Designing a minibinder against an actinomycete DUF5655 protein

The target is a DUF5655 domain-containing protein from Actinomycetes, possibly a single domain of it: MDARERLTASRTGAAVLRRVRSEVRKLGGAEERATTSQVAFRRRRGFAYLWVPGQYVASDVPVVISLALPTHVRSSRFKEVVQPSVGVWMHHLEVRKVGELDAEFREWLERAYQGAA

The starting design is a helical minibinder of 92 residues: KKKKRRKKLKRFLLDALMMIDNDDEEDIEEALKFLIKHLKDAAKENKKDPKKRKKLKDFIKEFAKALEKGDLAKNSEKLREIFEAMIKEFFK

The predicted pose of the binder on its target:
């Protein structure tokens, strides 16, 4: 079972995946790649990652969206922000309802998308 | 203290998996270096469990070999398999 199948097993996961696909399409499109761990949206490199945390840790969150940004964006909405490399700050957004993907999220997604050019 | 460091290792491991799909050689290389540092710390904290310490050291060795060989983006599928095996081993 890959991450796309795991995400779409829940209504929220399916809805969030559809919404991110739609938003990425509006931005100009990107490659969507599913592995066992995540669904990655990629241009020259990955910029947005969708995954189900319950496959790895005790969590009832239906989906996490992780955004690769060149700077540390400060917001209480991020469960965690980690810097896995010098030029990449990974922002983990827990999403429980598709309606949470608002204008602020779209701004973050756009910044991640442009950074991946 | 141990619980906090284990939680931090788990977070870095998951982030390293994301960086593998980044297809950028430098991003993957830096993520592996950070991961190795955290694995070394975990090995030090598991002195009372020689089997777990040995397995941590074996993973460190595999990642160090990958760094030496290079072509990390080209070999991303193998790297992902190693990470998934480590997750199953240590994050049950």
């Amino acid at each position: 079972m890959d991450a796309r199948e795991r995400l779409t097993a829940s209504r929220t996961g399916a809805a969030v995946l559809r919404r991110v696909r739609s938003e990425v399409r509006k931005l100009g499109g990107a490659e969507e790649r599913a592995t066992t761990s995540q669904v990655a949206f990629r241009r020259r490199r990955g910029f947005a990652y969708l995954w189900v945390p319950g496959q790895y840790v005790a969590s009832d969150v239906p989906v996490v969206i992780s955004l690769a940004l060149p700077t540390h964006v400060r917001s209480s909405r991020f469960k965690e922000v980690v810097q896995p490399s010098v030029g990449v700050w990974m922002h983990h957004l827990e999403v429980r309802k598709v309606g949470e993907l608002d204008a602020e999220f779209r701004e973050w997604l756009e910044r991640a998308y442009q950074g991946a050019a | 203290k141990k619980k906090k460091r284990r939680k931090k290792l788990k977070r870095f491991l998951l982030d390293a998996l994301m960086m593998i799909d980044n297809d950028d050689e430098e991003d993957i290389e830096e993520a592996l270096k950070f991961l190795i540092k955290h694995l070394k710390d975990a090995a030090k904290e598991n002195k009372k469990d020689p089997k777990k310490r040995k397995k941590l050291k074996d993973f460190i060795k595999e990642f160090a070999k990958a760094l030496e060989k290079g072509d990390l983006a080209k070999n991303s599928e193998k790297l992902r398999e190693i990470f998934e095996a480590m997750i199953k081993e240590f994050f049950k």

The site on the target spans strands bearing Y49, W51, S66, E80, V82, M90 and H92, with Y56 on a helix alongside. Around them lie loops at 35–38, 44–46 and 83–88, and a cluster of arginines, R33, R42, R44 and R45. Nothing here has been tested at the bench, so every structure and every effect on binding is a computed prediction.

The first variant combines F12V, D15N and M19Y in the binder's helix 1 with D27N in helix 2, and it underperforms the starting design in silico. Neither sequence settles into a reliable position on the target, so there are no contacts to explain the difference.

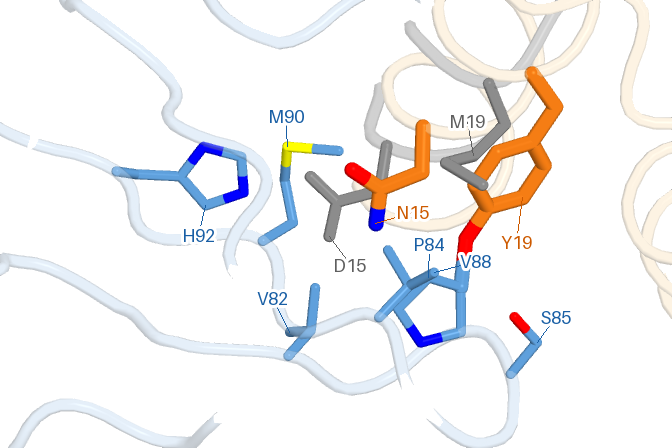
D15N and M19Y near the target's V82, P84, M90 and H92, with old side chains in gray, new ones in orange and target residues in blue. The close-ups each come from a single predicted structure, whose polar contacts are dashed; the text follows the consensus of the predictions, so the two can differ.

D23E in the loop after helix 1, E30R in helix 2, and E84M and I87L in helix 4 together also underperform the start in silico. The placement is again too uncertain to interpret, and the starting design remains the current lead.

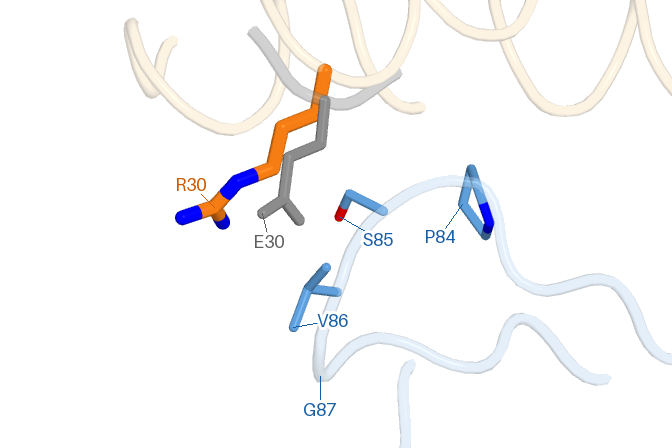
E30R beside the target's P84, S85, V86 and G87.

With E30Q and F34W in helix 2 and M86L and I87F in helix 4, the design outperforms the start in silico, and a defined complex appears. The binder's Q30 lies against the target's S85 and V86 and hydrogen bonds to the V86 backbone. W34 rests on the target's P84, and F87 meets the target's Y56, while the binder's L86 makes no consistent contact. Aromatic rings suit proline and tyrosine surfaces, but no single replacement can take the credit. All four are carried forward in the new lead.

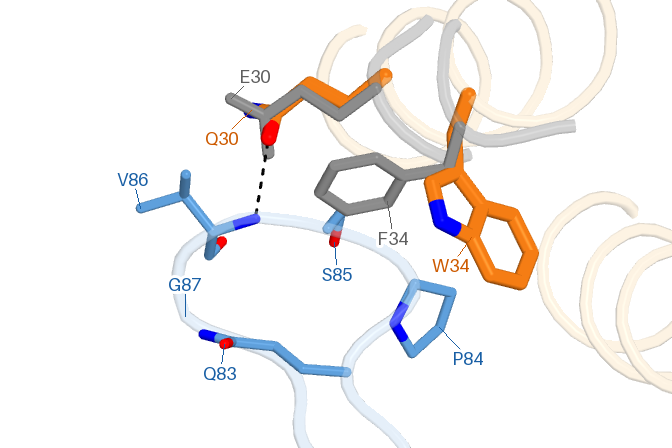
E30Q and F34W along the target's Q83 to G87.

The binder pair D23N and D27E underperforms the current lead in silico. In the lead, D23 forms salt bridges with the target's R33 and R42, while D27 pairs with R45 and hydrogen bonds to S85. The variant has no dependable placement. Removing one charge and moving the other outward may spoil the match to the arginines, though either replacement could be responsible.

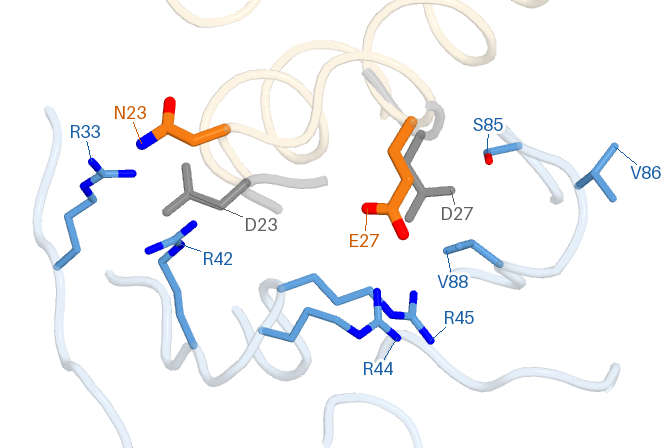
D23N and D27E among the target's R33, R42, R44, R45 and S85.

A variant carrying L17A, M18S, D24K and Q30Y underperforms by a wide margin in silico, and its docking becomes uncertain. The binder's L17 had touched the target's S37, and M18 had nestled among Q38, Y49, W51, S66, M90 and H92. Shrinking both probably leaves a gap. D24K also puts a positive charge where an acid paired with the target's R44, and Q30Y gives up the amide that bonded to the V86 backbone.

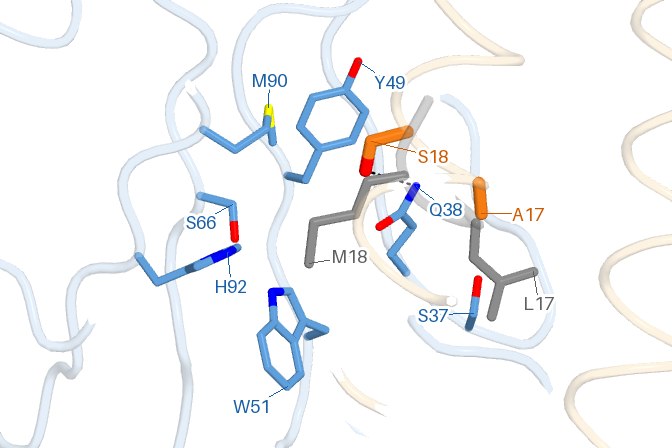
L17A and M18S facing the target's S37, Q38, Y49, W51, M90 and H92.

Together, D15M, D21T, Q30E and E84D heavily underperform the current lead in silico, again without a trustworthy complex. Each alters a hydrogen-bonding binder residue: D15 had bonded to the target's H92, D21 to Q38, Q30 to the V86 backbone and E84 to Y56. Methionine cannot stand in well for such a polar group, and the others change reach or charge, but their shares of the loss cannot be separated.

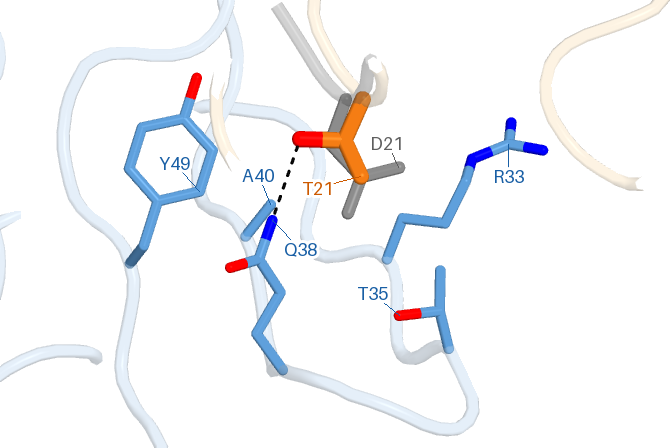
D21T near the target's R33, T35, Q38 and Y49.

M18Q, alone in helix 1, underperforms in silico. Glutamine hydrogen bonds to the target's Q38 and S66 but gives up methionine's contacts with Y49, W51, M90 and H92. Elsewhere the binder's L17 reaches the target's Y56, while D24 loses its salt bridge to R44. The two side chains are similar in length, so this largely aromatic pocket seems to value a nonpolar occupant above extra hydrogen bonds.

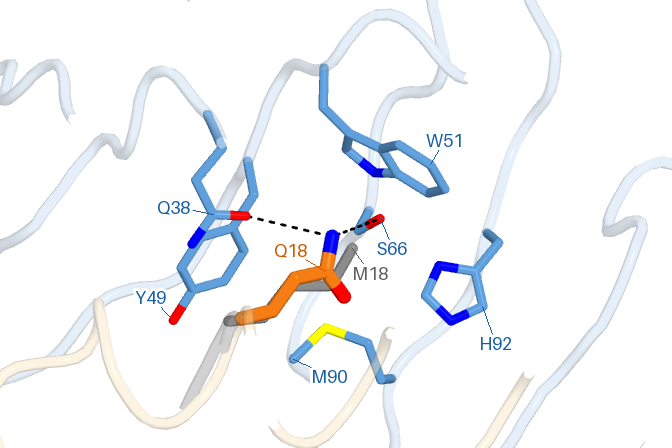
M18Q among the target's Q38, Y49, W51, S66, M90 and H92.

Two helix 1 replacements, K10L and R11I, strongly outperform the current lead in silico. The binder's K10 only grazed the target's Y56 and V57, whereas leucine sits against both. R11 had a salt bridge to the target's E80, and isoleucine trades it for contact with W51 and H92. Covering these rings with nonpolar side chains plausibly outweighs an exposed ion pair. The neighbors adjust too: the binder's A31 gains a backbone hydrogen bond to the target's P84, and W34 reaches V82, while M18 slips away from W51 and H92. Both replacements are kept.

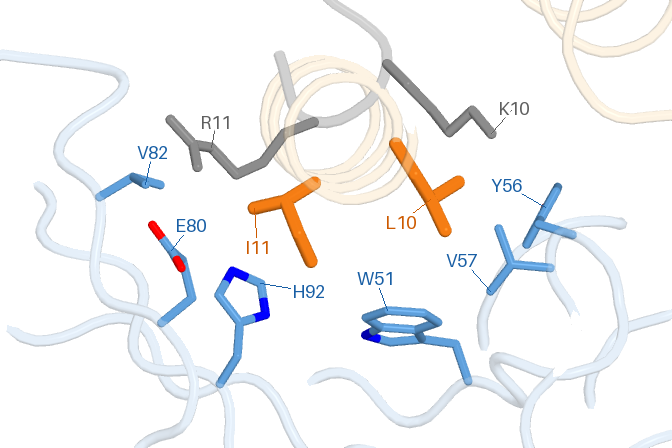
K10L and R11I against the target's W51, Y56, V57, E80 and H92.

When L17S and W34D are introduced, the design underperforms severely in silico. The binder's L17 had only brushed the target, and serine adds a hydrogen bond to Q38. W34, however, had covered the target's V82, Q83 and P84 and bonded to the Q83 backbone, whereas aspartate scarcely reaches P84. The binder's Q30 also loses its bond to the target's V86. The missing indole is the likelier cause, although the serine may contribute.

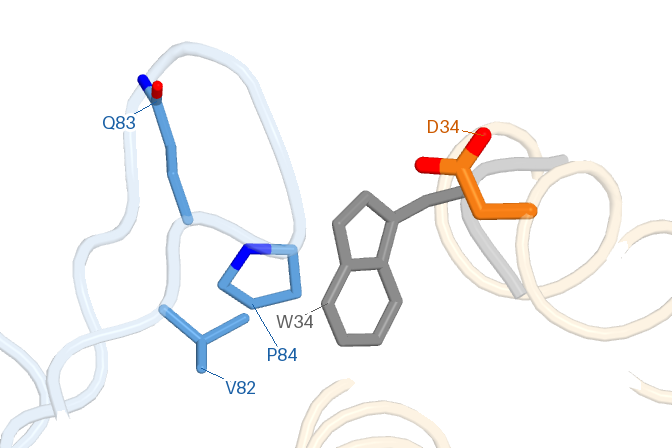
W34D beside the target's V82, Q83 and P84.

The set L14I, D27Q, R80W and E84I also underperforms by a long way in silico. At binder position 14, isoleucine keeps leucine's contact with the target's W51 but loses Y56. Q27 forfeits the salt bridge to the target's R45 and the hydrogen bond to S85, and the backbone bond from A31 to the target's P84 disappears. In helix 4, the new W80 and I84 do reach the target's T36 and Y56, respectively, but apparently cannot compensate.

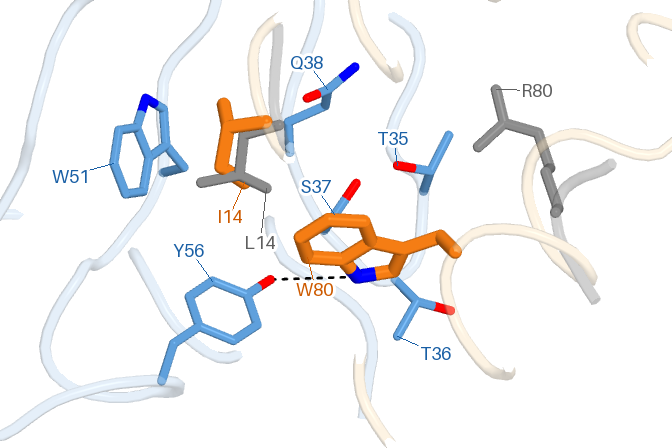
L14I and R80W near the target's T35, T36, W51 and Y56.

M18Q, now tried on the lead that carries L10 and I11, underperforms sharply in silico. Glutamine hydrogen bonds to the target's Q38 and still touches Y49, but loses methionine's contacts with S66 and M90. The same replacement has now fared poorly in two backgrounds, which supports the idea that a polar amide is costly in this pocket.

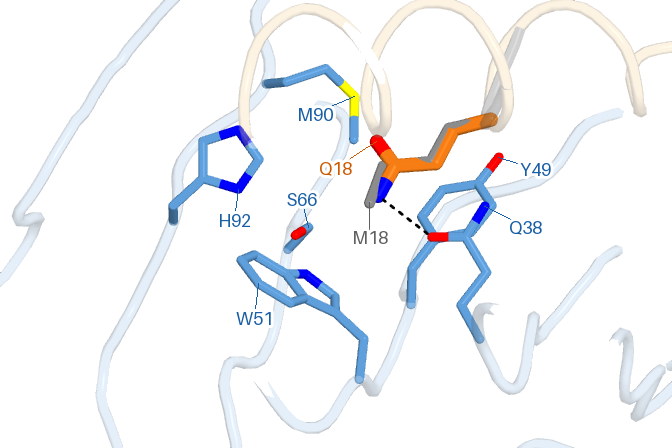
M18Q with the target's Q38, Y49, W51, S66, M90 and H92 around it.

The single helix 1 replacement D15T outperforms the current lead in silico. Aspartate lay against the target's V82 and M90 and hydrogen bonded to H92. Threonine preserves all of this and adds P84, while the binder's M18 regains the target's W51 and H92, and I11 reaches E80. A hydroxyl and a methyl group probably suit this spot because they satisfy the histidine without burying a charge among nonpolar residues. Asparagine and methionine appeared here only alongside other changes, so they offer no clean comparison. T15 joins the lead.

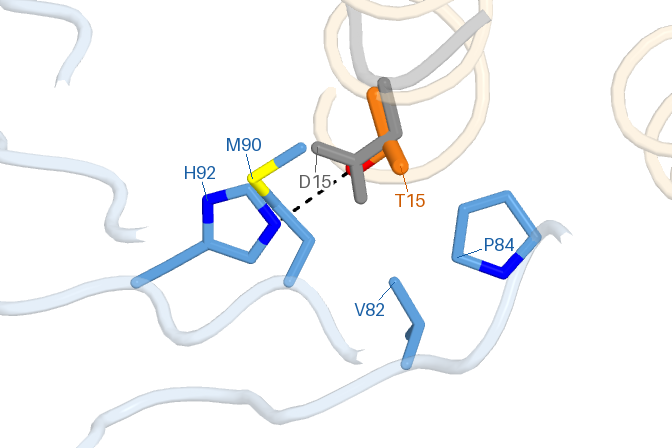
D15T among the target's V82, P84, M90 and H92.

Combining L14M, N22S, D27Y and F91V yields a variant that underperforms in silico. The binder's M14 retains the target's W51 and Y56 and adds S37. S22, however, loses asparagine's hydrogen bonds to the target's G46 backbone and Y49. Y27 leans on the target's R45 and V88 with no salt bridge, and V91 keeps Y56 but loses V57. The binder's Q30 and A31 also let go of the target's backbone. New salt bridges from D21 and D24 to the target's arginines do not appear to make up the difference.

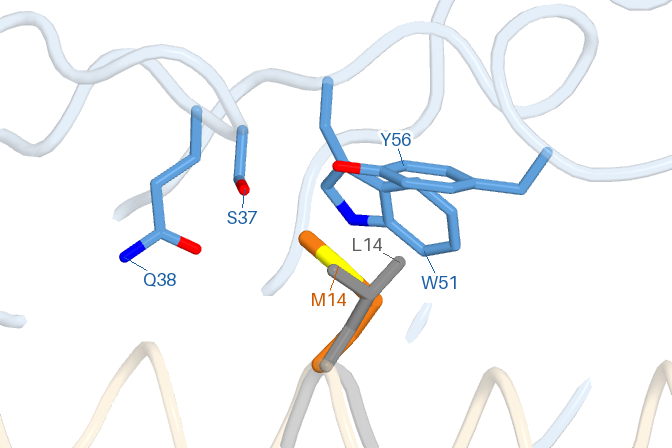
L14M near the target's S37, Q38, W51 and Y56.

On its own, W34E in helix 2 underperforms the current lead in silico. Glutamate makes no lasting contact where tryptophan had spread over the target's V82, Q83 and P84, although the binder's D21 picks up a salt bridge to R33. This isolates position 34 and agrees with the aspartate variant: an acid seems unable to replace the indole's broad face and its hydrogen bond to the Q83 backbone.

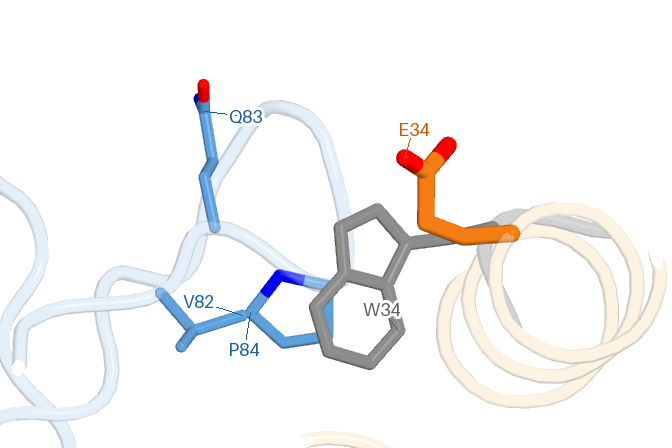
W34E next to the target's V82, Q83 and P84.

F12Y with N22S, both in helix 1, performs on a par with the current lead in silico and is not adopted. Tyrosine touches the target's V82 just as phenylalanine did. Serine again loses the bonds to the target's G46 and Y49, and the binder's W34 loses its bond to Q83, while D23 gains a backbone hydrogen bond to R44. The N22 bonds therefore look dispensable, at least in this combination.

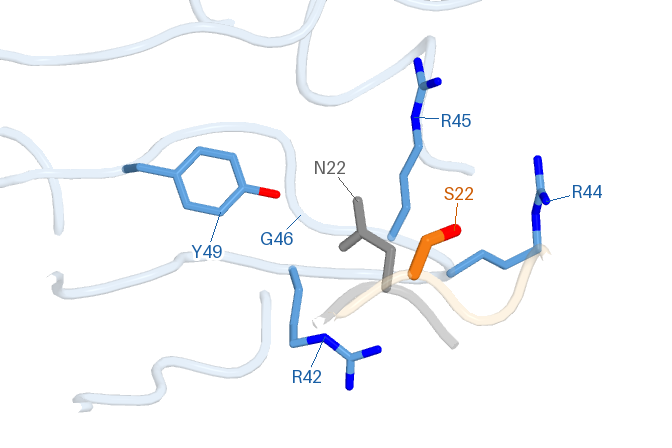
N22S near the target's R44, R45, G46 and Y49.

A variant with K8E, L10I, N22S and F91L underperforms in silico. The binder's K8 had rested against the target's E80, so glutamate brings like charges together. I10 and L91 each keep the target's Y56 but lose V57, and S22 makes only a glancing contact with R45. Since N22S was tolerated before, charge repulsion and the thinner cover on V57 are the more plausible causes.

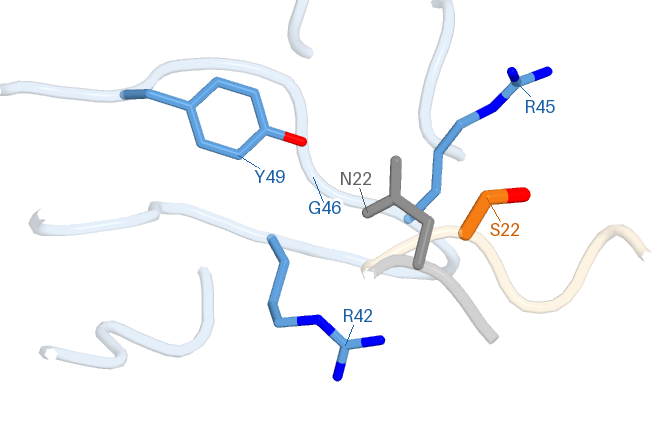
N22S beside the target's R42, R45, G46 and Y49.

The best design overall is the lead established by D15T, carrying K10L, R11I, D15T, E30Q, F34W, M86L and I87F. It far outperforms the start in silico and has a confidently predicted interface.

Its sequence is: KKKKRRKKLLIFLLTALMMIDNDDEEDIEQALKWLIKHLKDAAKENKKDPKKRKKLKDFIKEFAKALEKGDLAKNSEKLREIFEALFKEFFK

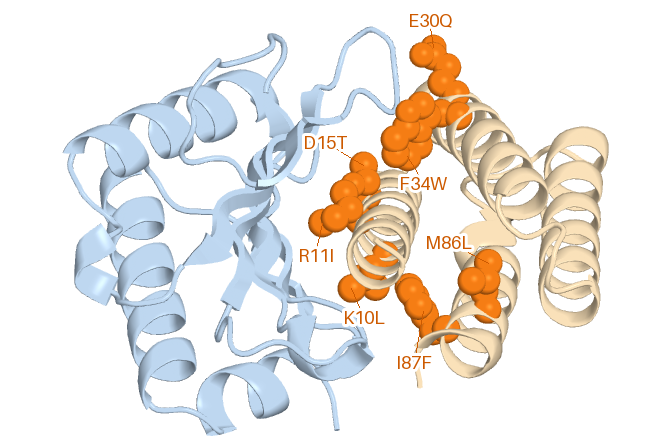
The whole final complex, with the target in pale blue, the binder in pale orange and side chains that differ from the start as orange spheres.

The predictions favor a binder whose helix 1 presents a nonpolar face to the target's W51, Y56, V57, M90 and H92, using L10, I11, L14 and M18, with F87 and F91 from helix 4 closing over Y56. At binder position 15, they prefer a small, neutral threonine that can hydrogen bond to the target's H92. Along the target's 82–86 stretch they favor tryptophan at binder position 34 and, less certainly, glutamine at 30, both bonding to the target's backbone.

At the edge, the modelled interface pairs the binder's D23 and D27 with the target's R42 and R45, though these aspartates were only changed in combination. Positions 12 and 22 appear more forgiving. The clearest things to avoid are a polar residue at binder position 18 and an acid at 34. Weaker evidence argues against an acid at 8, next to the target's E80, and against side chains at 10 and 91 that leave the target's V57 uncovered.